The target is a transglycosylase SLT domain-containing protein from Vibrio.

Target sequence: MERRDLLKGIVVAGGMLCMPPAFAASRSVRVPNSYVEAAKKHGIPPIHMYALAVKESNEPKRGKPNPFAMNFKGKSYYFESQQELFLNAQYLVENSQTIFDLGPVQVNWHWHSESFEDLWDATNPFKSLDVGAAYFRKQFEKTGDWFEAAGRYHSFTPDKARTYRRDYEAVYRRIVNA

Starting binder sequence: QEEEDEKEEEEFQEFIEFFRKHRKQMFRWMREFERRIRDDGGDLSPEERADAEKRFRRRVQRRFIRAFRAEKEE

Folding the sequences together gives this model.
Amino acid sequence: MERRDLLKGIVVAGGMLCMPPAFAASRSVRVPNSYVEAAKKHGIPPIHMYALAVKESNEPKRGKPNPFAMNFKGKSYYFESQQELFLNAQYLVENSQTIFDLGPVQVNWHWHSESFEDLWDATNPFKSLDVGAAYFRKQFEKTGDWFEAAGRYHSFTPDKARTYRRDYEAVYRRIVNA
Amino acid sequence: QEEEDEKEEEEFQEFIEFFRKHRKQMFRWMREFERRIRDDGGDLSPEERADAEKRFRRRVQRRFIRAFRAEKEE
């Protein structure tokens, strides 16, 4: 089982000077350090990076992203380690199935395999987050809008992108207002 | 198309169930092979060690899948 990264909060600017002592924590969202680092590397606001992970890999039982998540044929699977994720993904590949999503931001193996050394590399949550962050940033560069970028991250099909954007925005707002 | 998708998902569900039942055995095999790399590879270069680890990960995975296929055949 992979241990969670050291968590460091991101304090949302503004308003802190006008609030009682405890309110900084209640107005800030603690974005885990691994998402902050990926966001900085790729020029992504940390809250947007984390919102994408929440939208893509939130494990209902744990209430947070699972770095070893997989989606196959629309069904989500949550594993305890890179080895578990790899074993199950490799089973799919050996049975001629290459269309599945991996990791905290659900990078599709079929469409992004060239960004990875091999399938094992793609099951590394830091590597898949890095590849996904680059792709998310690319969508922002085409749209100028992080919410529209999230829709494109999911699908270029207009109806699917619009639906995803709406749901992603709800996730983003929940994180900001938590 | 939907029938093929359902069959593929159902086959994967059988594998997932087998995996969950035998997860500890997979972990023991991984540890066994990792120990062998450590014991036999004292002078391996970083590249040689990475290659050996890749081969052992693949060997464990193949062993597990063969066990699944054997159980499915009964």
């Amino acid at each position: 089982m992979e241990r969670r990264d050291l968590l460091k909060g991101i304090v949302v600017a503004g308003g802190m000077l006008c609030m009682p002592p405890a309110f900084a924590a209640s107005r800030s969202v603690r974005v885990p350090n691994s998402y902050v680092e990926a966001a900085k590397k790729h020029g992504i606001p940390p809250i947007h990076m984390y919102a994408l992970a929440v939208k893509e890999s939130n494990e209902p039982k744990r209430g947070k992203p699972n770095p070893f998540a997989m989606n196959f044929k629309g069904k989500s699977y949550y594993f305890e380690s890179q080895q578990e994720l790899f074993l199950n993904a490799q089973y799919l590949v050996e049975n001629s199935q290459t269309i599945f999503d991996l990791g905290p931001v659900q990078v599709n193996w079929h469409w992004h395999s060239e960004s990875f050394e091999d399938l094992w590399d793609a099951t590394n949550p830091f590597k898949s987050l890095d590849v996904g962050a680059a792709y998310f940033r690319k969508q922002f560069e085409k749209t100028g809008d992080w919410f529209e970028a999230a829709g494109r991250y999911h699908s270029f099909t207009p109806d699917k992108a619009r639906t995803y954007r709406r749901d992603y925005e709800a996730v983003y707002r929940r994180i900001v207002n938590a | 198309q939907e029938e093929e998708d359902e069959k593929e998902e159902e086959e994967f569900q059988e594998f997932i169930e087998f995996f969950r039942k035998h997860r500890k055995q997979m972990f023991r095999w991984m540890r066994e092979f990792e120990r062998r790399i450590r014991d036999d590879g004292g002078d391996l270069s970083p590249e040689e060690r990475a290659d050996a680890e890749k081969r052992f990960r693949r060997r464990v995975q193949r062993r597990f899948i063969r066990a699944f296929r054997a159980e499915k055949e009964e």

All structures here are computed, and every statement about binding is a prediction drawn from a modeled interface, not a measurement.

If Asp5Ala + Ile16Gln + Arg58Gly + Phe68Asn is made in the starting binder, binding is likely to be poorer. In the first helix, Ala5 gives up the salt bridge to target Lys73, and Gln16 trades packing on target Phe79 for a hydrogen bond to target Asn88. In the second, Asn68 hardly reaches target Tyr91, which Phe68 lay against, while position 58 has no lasting contact either way. Polar side chains may be poor partners for these aromatic rings. The starting binder remains the template, on which the next design is built.

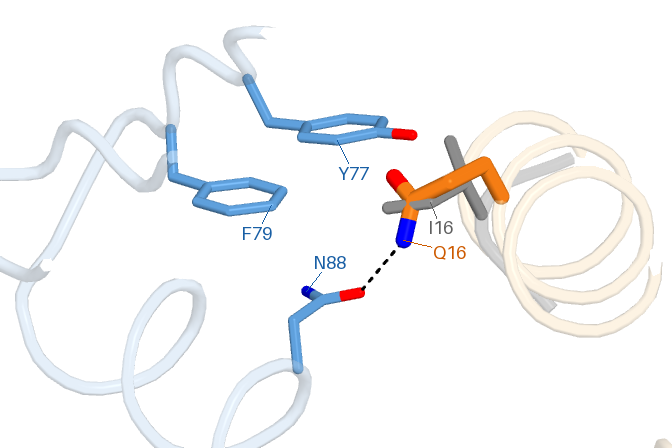
Ile16Gln beside target Tyr77, Phe79 and Asn88, with the old side chain gray, the new one orange and target residues blue. Each close-up shows one of several predicted models, with close polar atoms joined by dashes; the text counts only contacts that most of the models share.

The Glu11Gln + Phe12Arg + Phe15Tyr + Glu34Pro variant is predicted to be strongly affinity-reducing. It yields no reliable pose, so only the old contacts offer clues. Binder Phe12 sat among target Met70, Phe72, Tyr77, Asn88, Tyr91 and Leu92, a largely hydrophobic patch that would ill suit a charged arginine. Proline may also disrupt the first helix. The template stays.

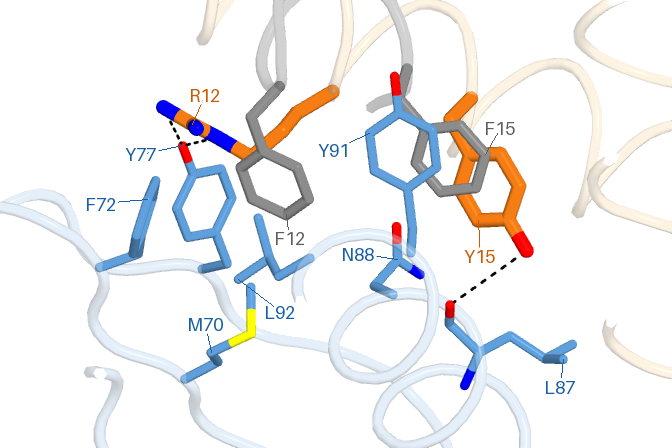
Phe12Arg and Phe15Tyr with target Met70, Phe72, Tyr77, Leu87, Asn88, Tyr91 and Leu92.

The Phe12Leu + Met26Phe + Met30Trp + Ile65Lys mutant should bind more avidly than the template. Leu12 keeps the hydrophobic heart of its patch, though it releases target Asn88 and Tyr91. Phe26 lies against target Gln83 and Leu87, and the broad ring of Trp30 reaches past target Gln83 to Phe86 and Trp120. Lys65 still leans on target Tyr91 and adds a salt bridge to Glu94. Binder Arg20 also engages the target's Glu84 and Tyr78 backbone. No single substitution can be credited, and all four pass into the new template.

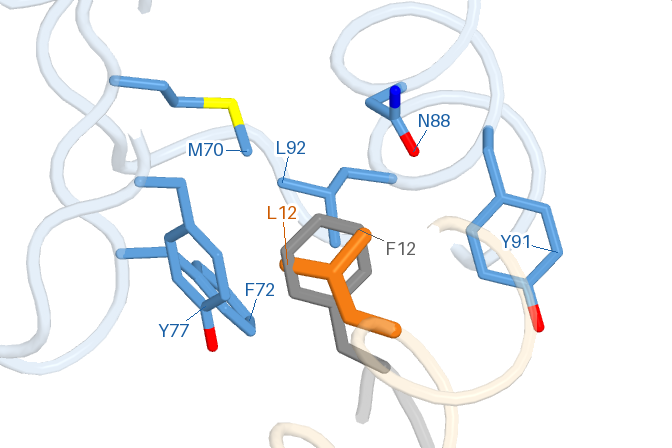
Phe12Leu with target Met70, Phe72, Tyr77, Asn88, Tyr91 and Leu92.

Following Phe15Ile + Arg20Lys + Phe27Asn + Arg62His, the binder is expected to bind much more weakly. Ile15 keeps target Tyr91 but loses Leu87 and Asn88. Lys20 retains the positive charge, yet neither the salt bridge to target Glu84 nor the hydrogen bond to the Tyr78 backbone, suggesting that arginine's reach and forked tip matter. Asn27 exchanges packing on target Gln83 for a hydrogen bond to Glu84, and position 62 had little contact to lose. The template is kept.

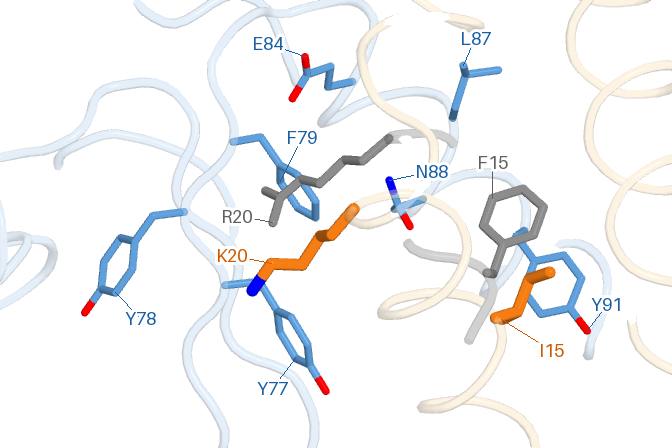
Phe15Ile and Arg20Lys with target Tyr77, Tyr78, Phe79, Glu84, Leu87, Asn88 and Tyr91.

With Glu11Ala + Trp30Asn + Arg57Phe, binding is likely to be far poorer. Position 11 remains marginal, but the small Asn30 abandons target Phe86 and Trp120 and only grazes Gln83. On the second helix, Arg57 lay against target Phe86 and Trp120 while pairing with Asp118. Phe57 rests on target Gln83 and Trp120 but cannot supply that charge. These substitutions are dropped.

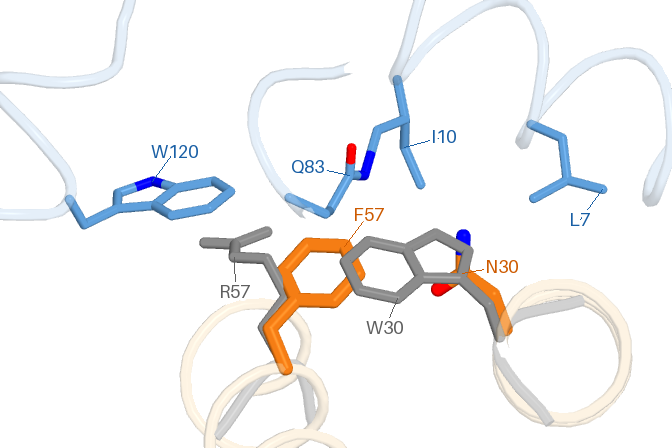
Arg57Phe and Trp30Asn, with the old binder laid onto the new pose, and target Leu7, Ile10, Gln83 and Trp120.

Arg20Lys + Arg57Glu + Gln61Arg is computed to be a strongly affinity-reducing change. Lys20 again misses the polar contacts of arginine. Glu57 keeps only target Phe86 and puts a negative charge where the partner for target Asp118 stood. Arg61 gains packing on target Tyr91 and a salt bridge to Glu94, apparently too little to compensate. The template is unchanged.

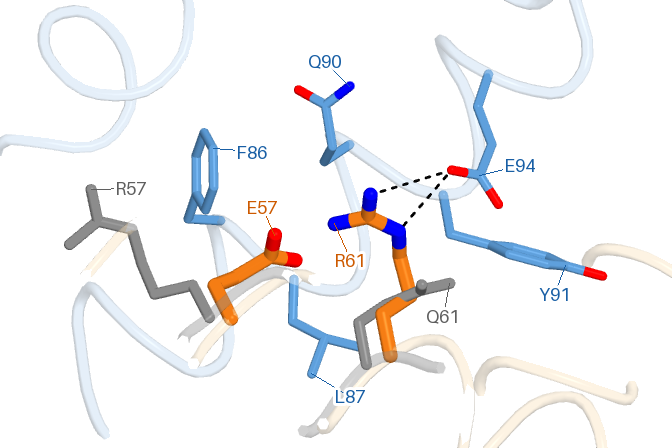
Gln61Arg and Arg57Glu, with the old binder laid onto the new pose, and target Phe86, Leu87, Gln90, Tyr91 and Glu94.

The Gln13Val + Arg57Trp + Arg62His + Lys65Ile mutant should bind far less avidly than the template. Positions 13 and 62 are peripheral. Trp57 covers target Gln83, Phe86 and Trp120, but binder Trp30 loses target Gln83 and Trp120, as though the rings compete for space. The salt bridges from position 57 to target Asp118 and from position 65 to target Glu94 also disappear. Nothing is carried forward.

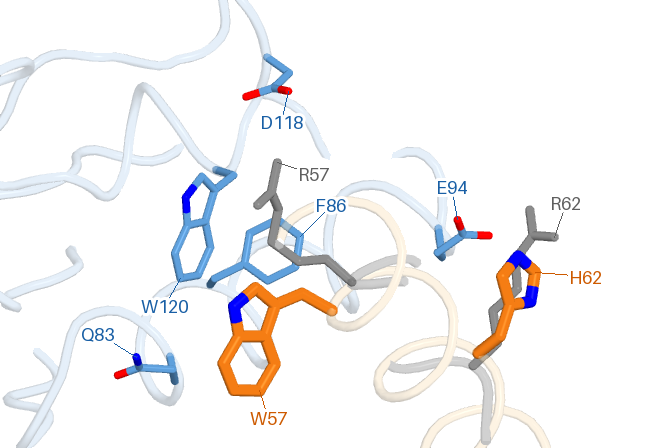
Arg57Trp and Arg62His with target Gln83, Phe86, Glu94, Asp118 and Trp120.

After Phe19Leu + Phe26Tyr, the binder is predicted to bind more strongly. Leu19 holds target Leu87 and withdraws from Glu84, while Tyr26 keeps the packing on target Gln83 and Leu87. Binder Phe27 now also meets target Ser81. A smaller side chain at 19 may let the first helix settle better, but the contacts give no clear explanation. This design becomes the template.

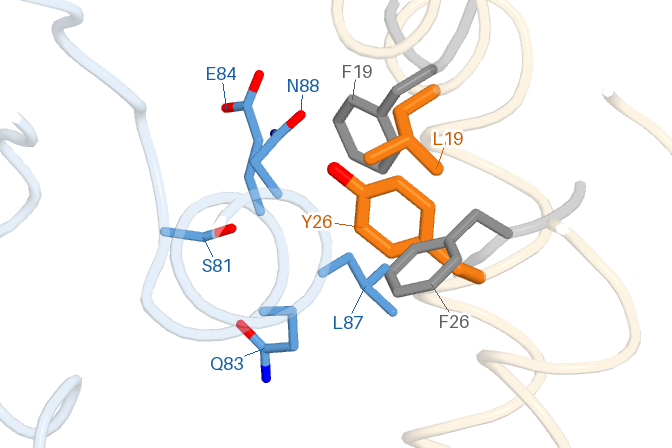
Phe26Tyr and Phe19Leu with target Ser81, Gln83, Glu84, Leu87 and Asn88.

If Glu9Gln + Glu11Leu + Gln61Ala is made, binding is likely to be better. Glu9 only brushed the target, whereas Gln9 rests on target Phe72 and Lys73 and hydrogen-bonds to their backbone, helped by an amide that can donate as well as accept. Leu11 stays at the edge of target Tyr91, and Ala61 still meets target Gln90. Binder Lys65 gains a hydrogen bond to the backbone of target Glu94. All three substitutions enter the template, their separate effects unknown.

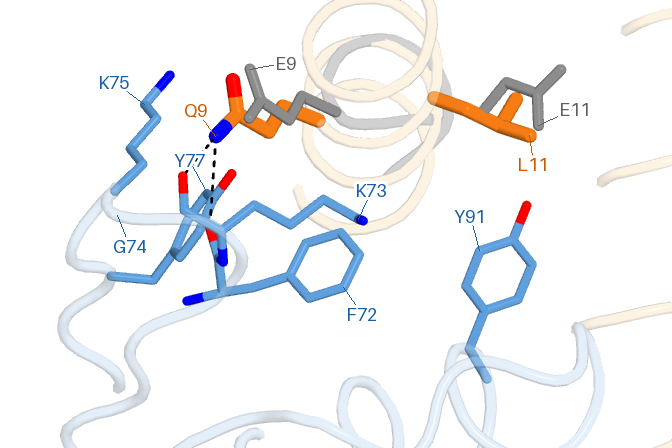
Glu9Gln and Glu11Leu with target Phe72, Lys73, Gly74, Lys75, Tyr77 and Tyr91.

The Glu2Lys + Lys54Asn + Arg63Leu variant is modeled as strongly affinity-reducing. Positions 2 and 63 make no lasting contact before or after. Asn54 loses the contact that Lys54 had with target Asp118, and the salt bridge from binder Arg57 to that aspartate goes too. Positive charge on this stretch of the second helix therefore seems useful. The template stays.

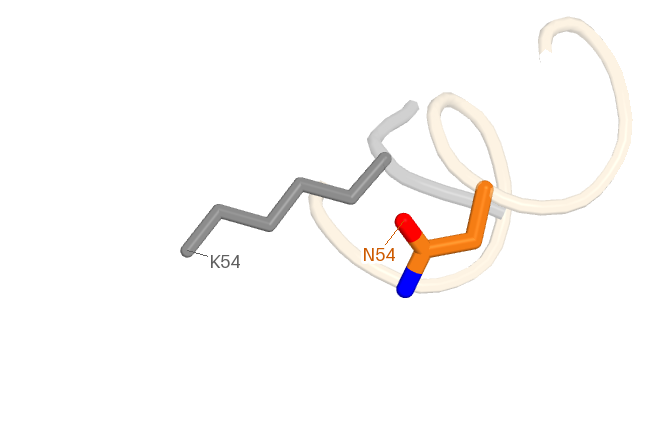
Lys54Asn, with the old binder laid onto the new pose and no target residue close enough to be drawn.

The Asp5Glu + Leu12His + Arg20Tyr mutant should bind much less avidly than the template. No dependable pose emerges, so the cause is uncertain. Histidine brings polarity to the site Leu12 filled among target Phe72, Tyr77 and Leu92, and Tyr20 cannot form a salt bridge with target Glu84. Glu5 at least preserves the charge that paired with target Lys73. The design is set aside.

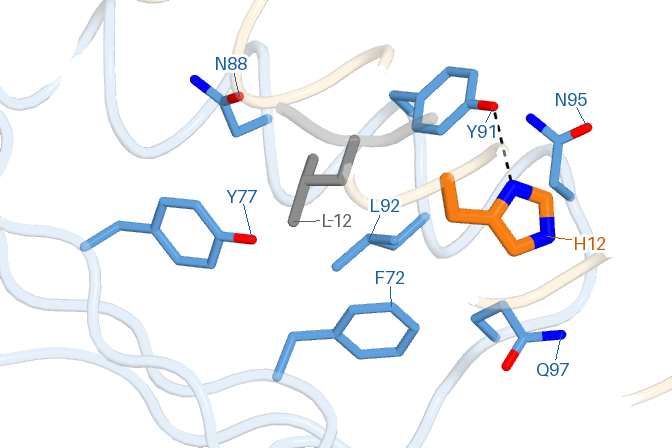
Leu12His with target Phe72, Tyr77, Asn88, Tyr91, Leu92, Asn95 and Gln97.

Following Glu8Ala + Gln9Glu + Arg55Glu, the binder is expected to bind about as strongly as before. Ala8 keeps target Phe72 but loses the salt bridge to Lys73 and the hydrogen bond to Gln97. Glu9 packs as Gln9 did, without the backbone hydrogen bonds, and position 55 stays clear of the target. These polar links appear dispensable, which cautions against crediting Gln9 for the earlier gain. The template is retained.

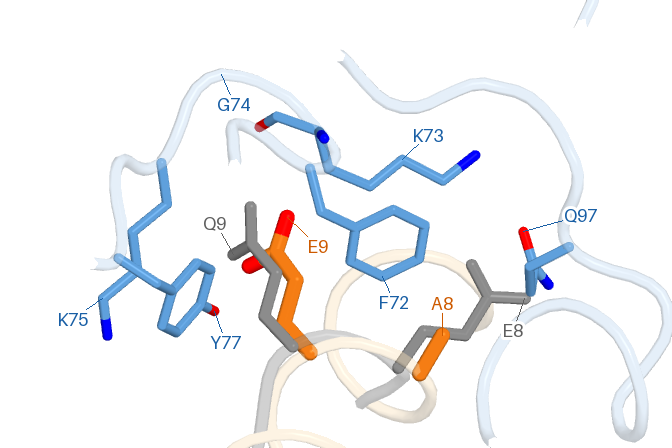
Gln9Glu and Glu8Ala with target Phe72, Lys73, Gly74, Lys75, Tyr77 and Gln97.

With Gln1Met + Trp30Phe + Glu74Gln, binding is likely to be comparable. The binder's terminal residues have no stable contact with the target, and Phe30 lies against target Gln83 and Trp120 just as Trp30 did. Either aromatic ring seems adequate here. The template keeps its tryptophan and its termini.

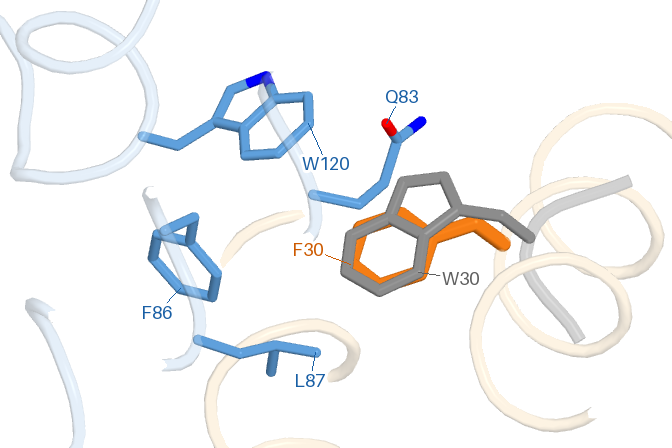
Trp30Phe with target Gln83, Phe86, Leu87 and Trp120.

Gln1Glu + Phe27Gly + Arg57Asn is predicted to be a strongly affinity-reducing change. Position 1 remains free. Gly27 forfeits the packing on target Ser81 and Gln83 and may loosen the first helix. Asn57 still meets target Phe86 and Trp120 but has no salt bridge to Asp118, again suggesting that packing alone is insufficient there. The template stands.

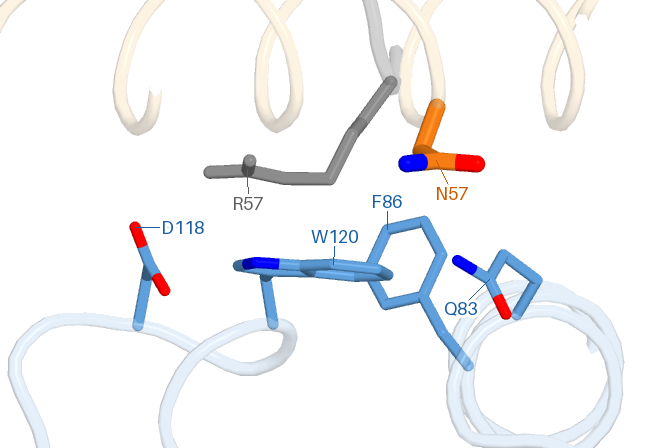
Arg57Asn with target Gln83, Phe86, Asp118 and Trp120.

The Glu17Ala + Arg58Ile mutant should bind much as the template does. Position 17 stays out of the interface, while Ile58 newly packs against target Gln90. Binder Gln9 gains a hydrogen bond to target Tyr77, but binder Glu8 and Gln9 lose packing on target Lys73, so these small shifts may cancel. Neither substitution is kept.

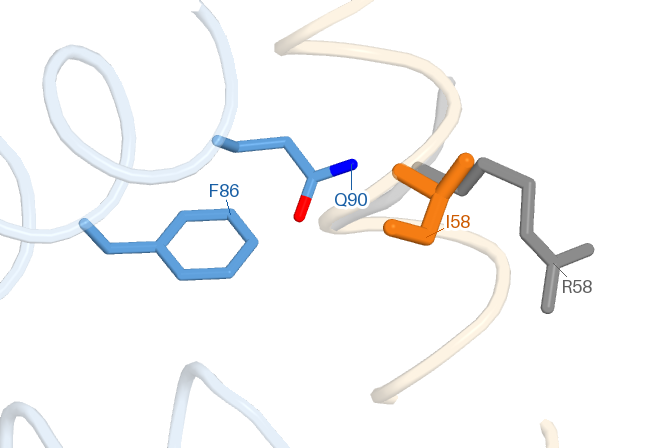
Arg58Ile with target Phe86 and Gln90.

After Leu12Ala + Arg20Val + Tyr26Val + Arg57His, the binder is expected to bind far more weakly. Ala12 reaches only target Phe72, leaving Tyr77 and Leu92. Val20 loses its hold on the target, and Val26 keeps target Leu87 but not Gln83. His57 retains the aromatic contacts without the salt bridge to target Asp118. Shortening so many side chains probably leaves the interface underfilled, and the template is unchanged.

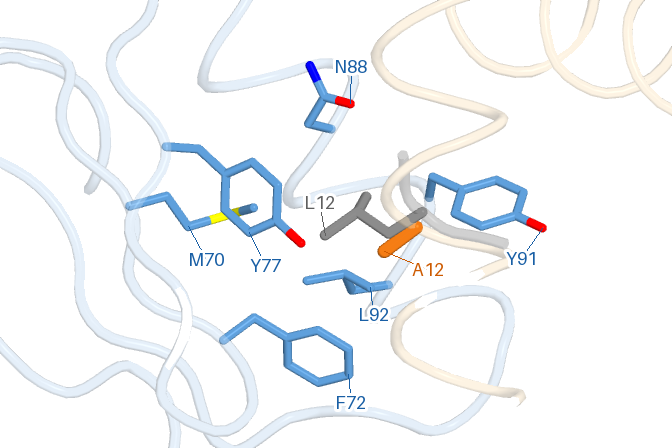
Leu12Ala with target Met70, Phe72, Tyr77, Asn88, Tyr91 and Leu92.

The best design overall is thus the template completed by Glu9Gln + Glu11Leu + Gln61Ala. Relative to the start it also carries Phe12Leu + Phe19Leu + Met26Tyr + Met30Trp + Ile65Lys. Its interface is modeled with confidence, and it is predicted to bind far better than the starting binder.

Final binder sequence: QEEEDEKEQELLQEFIEFLRKHRKQYFRWWREFERRIRDDGGDLSPEERADAEKRFRRRVARRFKRAFRAEKEE

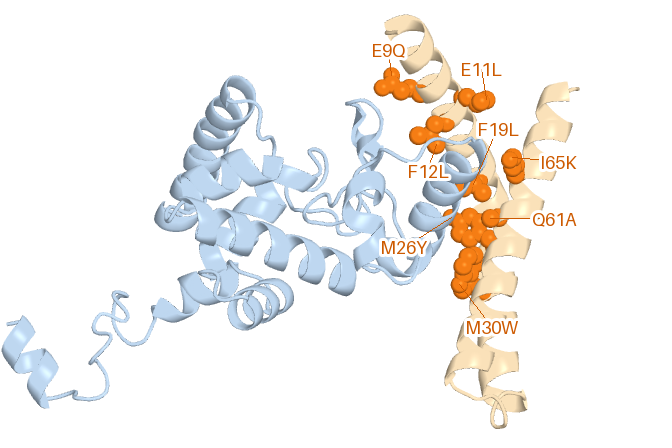
The whole final complex, with the target pale blue, the binder pale orange and side chains that differ from the start as orange spheres.

Since substitutions always came in groups, the lessons for single positions are inferences. The predictions favor a hydrophobic face spanning both binder helices: leucine or phenylalanine at 12 against target Phe72, Tyr77 and Leu92, Ile16 against target Tyr77 and Phe79, Phe15 and Phe68 against target Tyr91, and Leu19 and Phe64 against target Leu87. They also favor aromatic rings at binder 26, 27 and 30 around target Gln83, with the last reaching target Trp120.

Around this core, the predictions favor Arg20 for target Glu84 and the Tyr78 backbone, Arg57 and Lys54 for target Asp118, and Lys65 for target Glu94. Every design that replaces Arg20 or Arg57 fares far worse, even with lysine at 20. The termini and binder positions 8, 9, 17 and 55 appear more tolerant. The changes to avoid are replacing those arginines, putting polar or tiny side chains in the hydrophobic face, and risking the first helix with proline or glycine.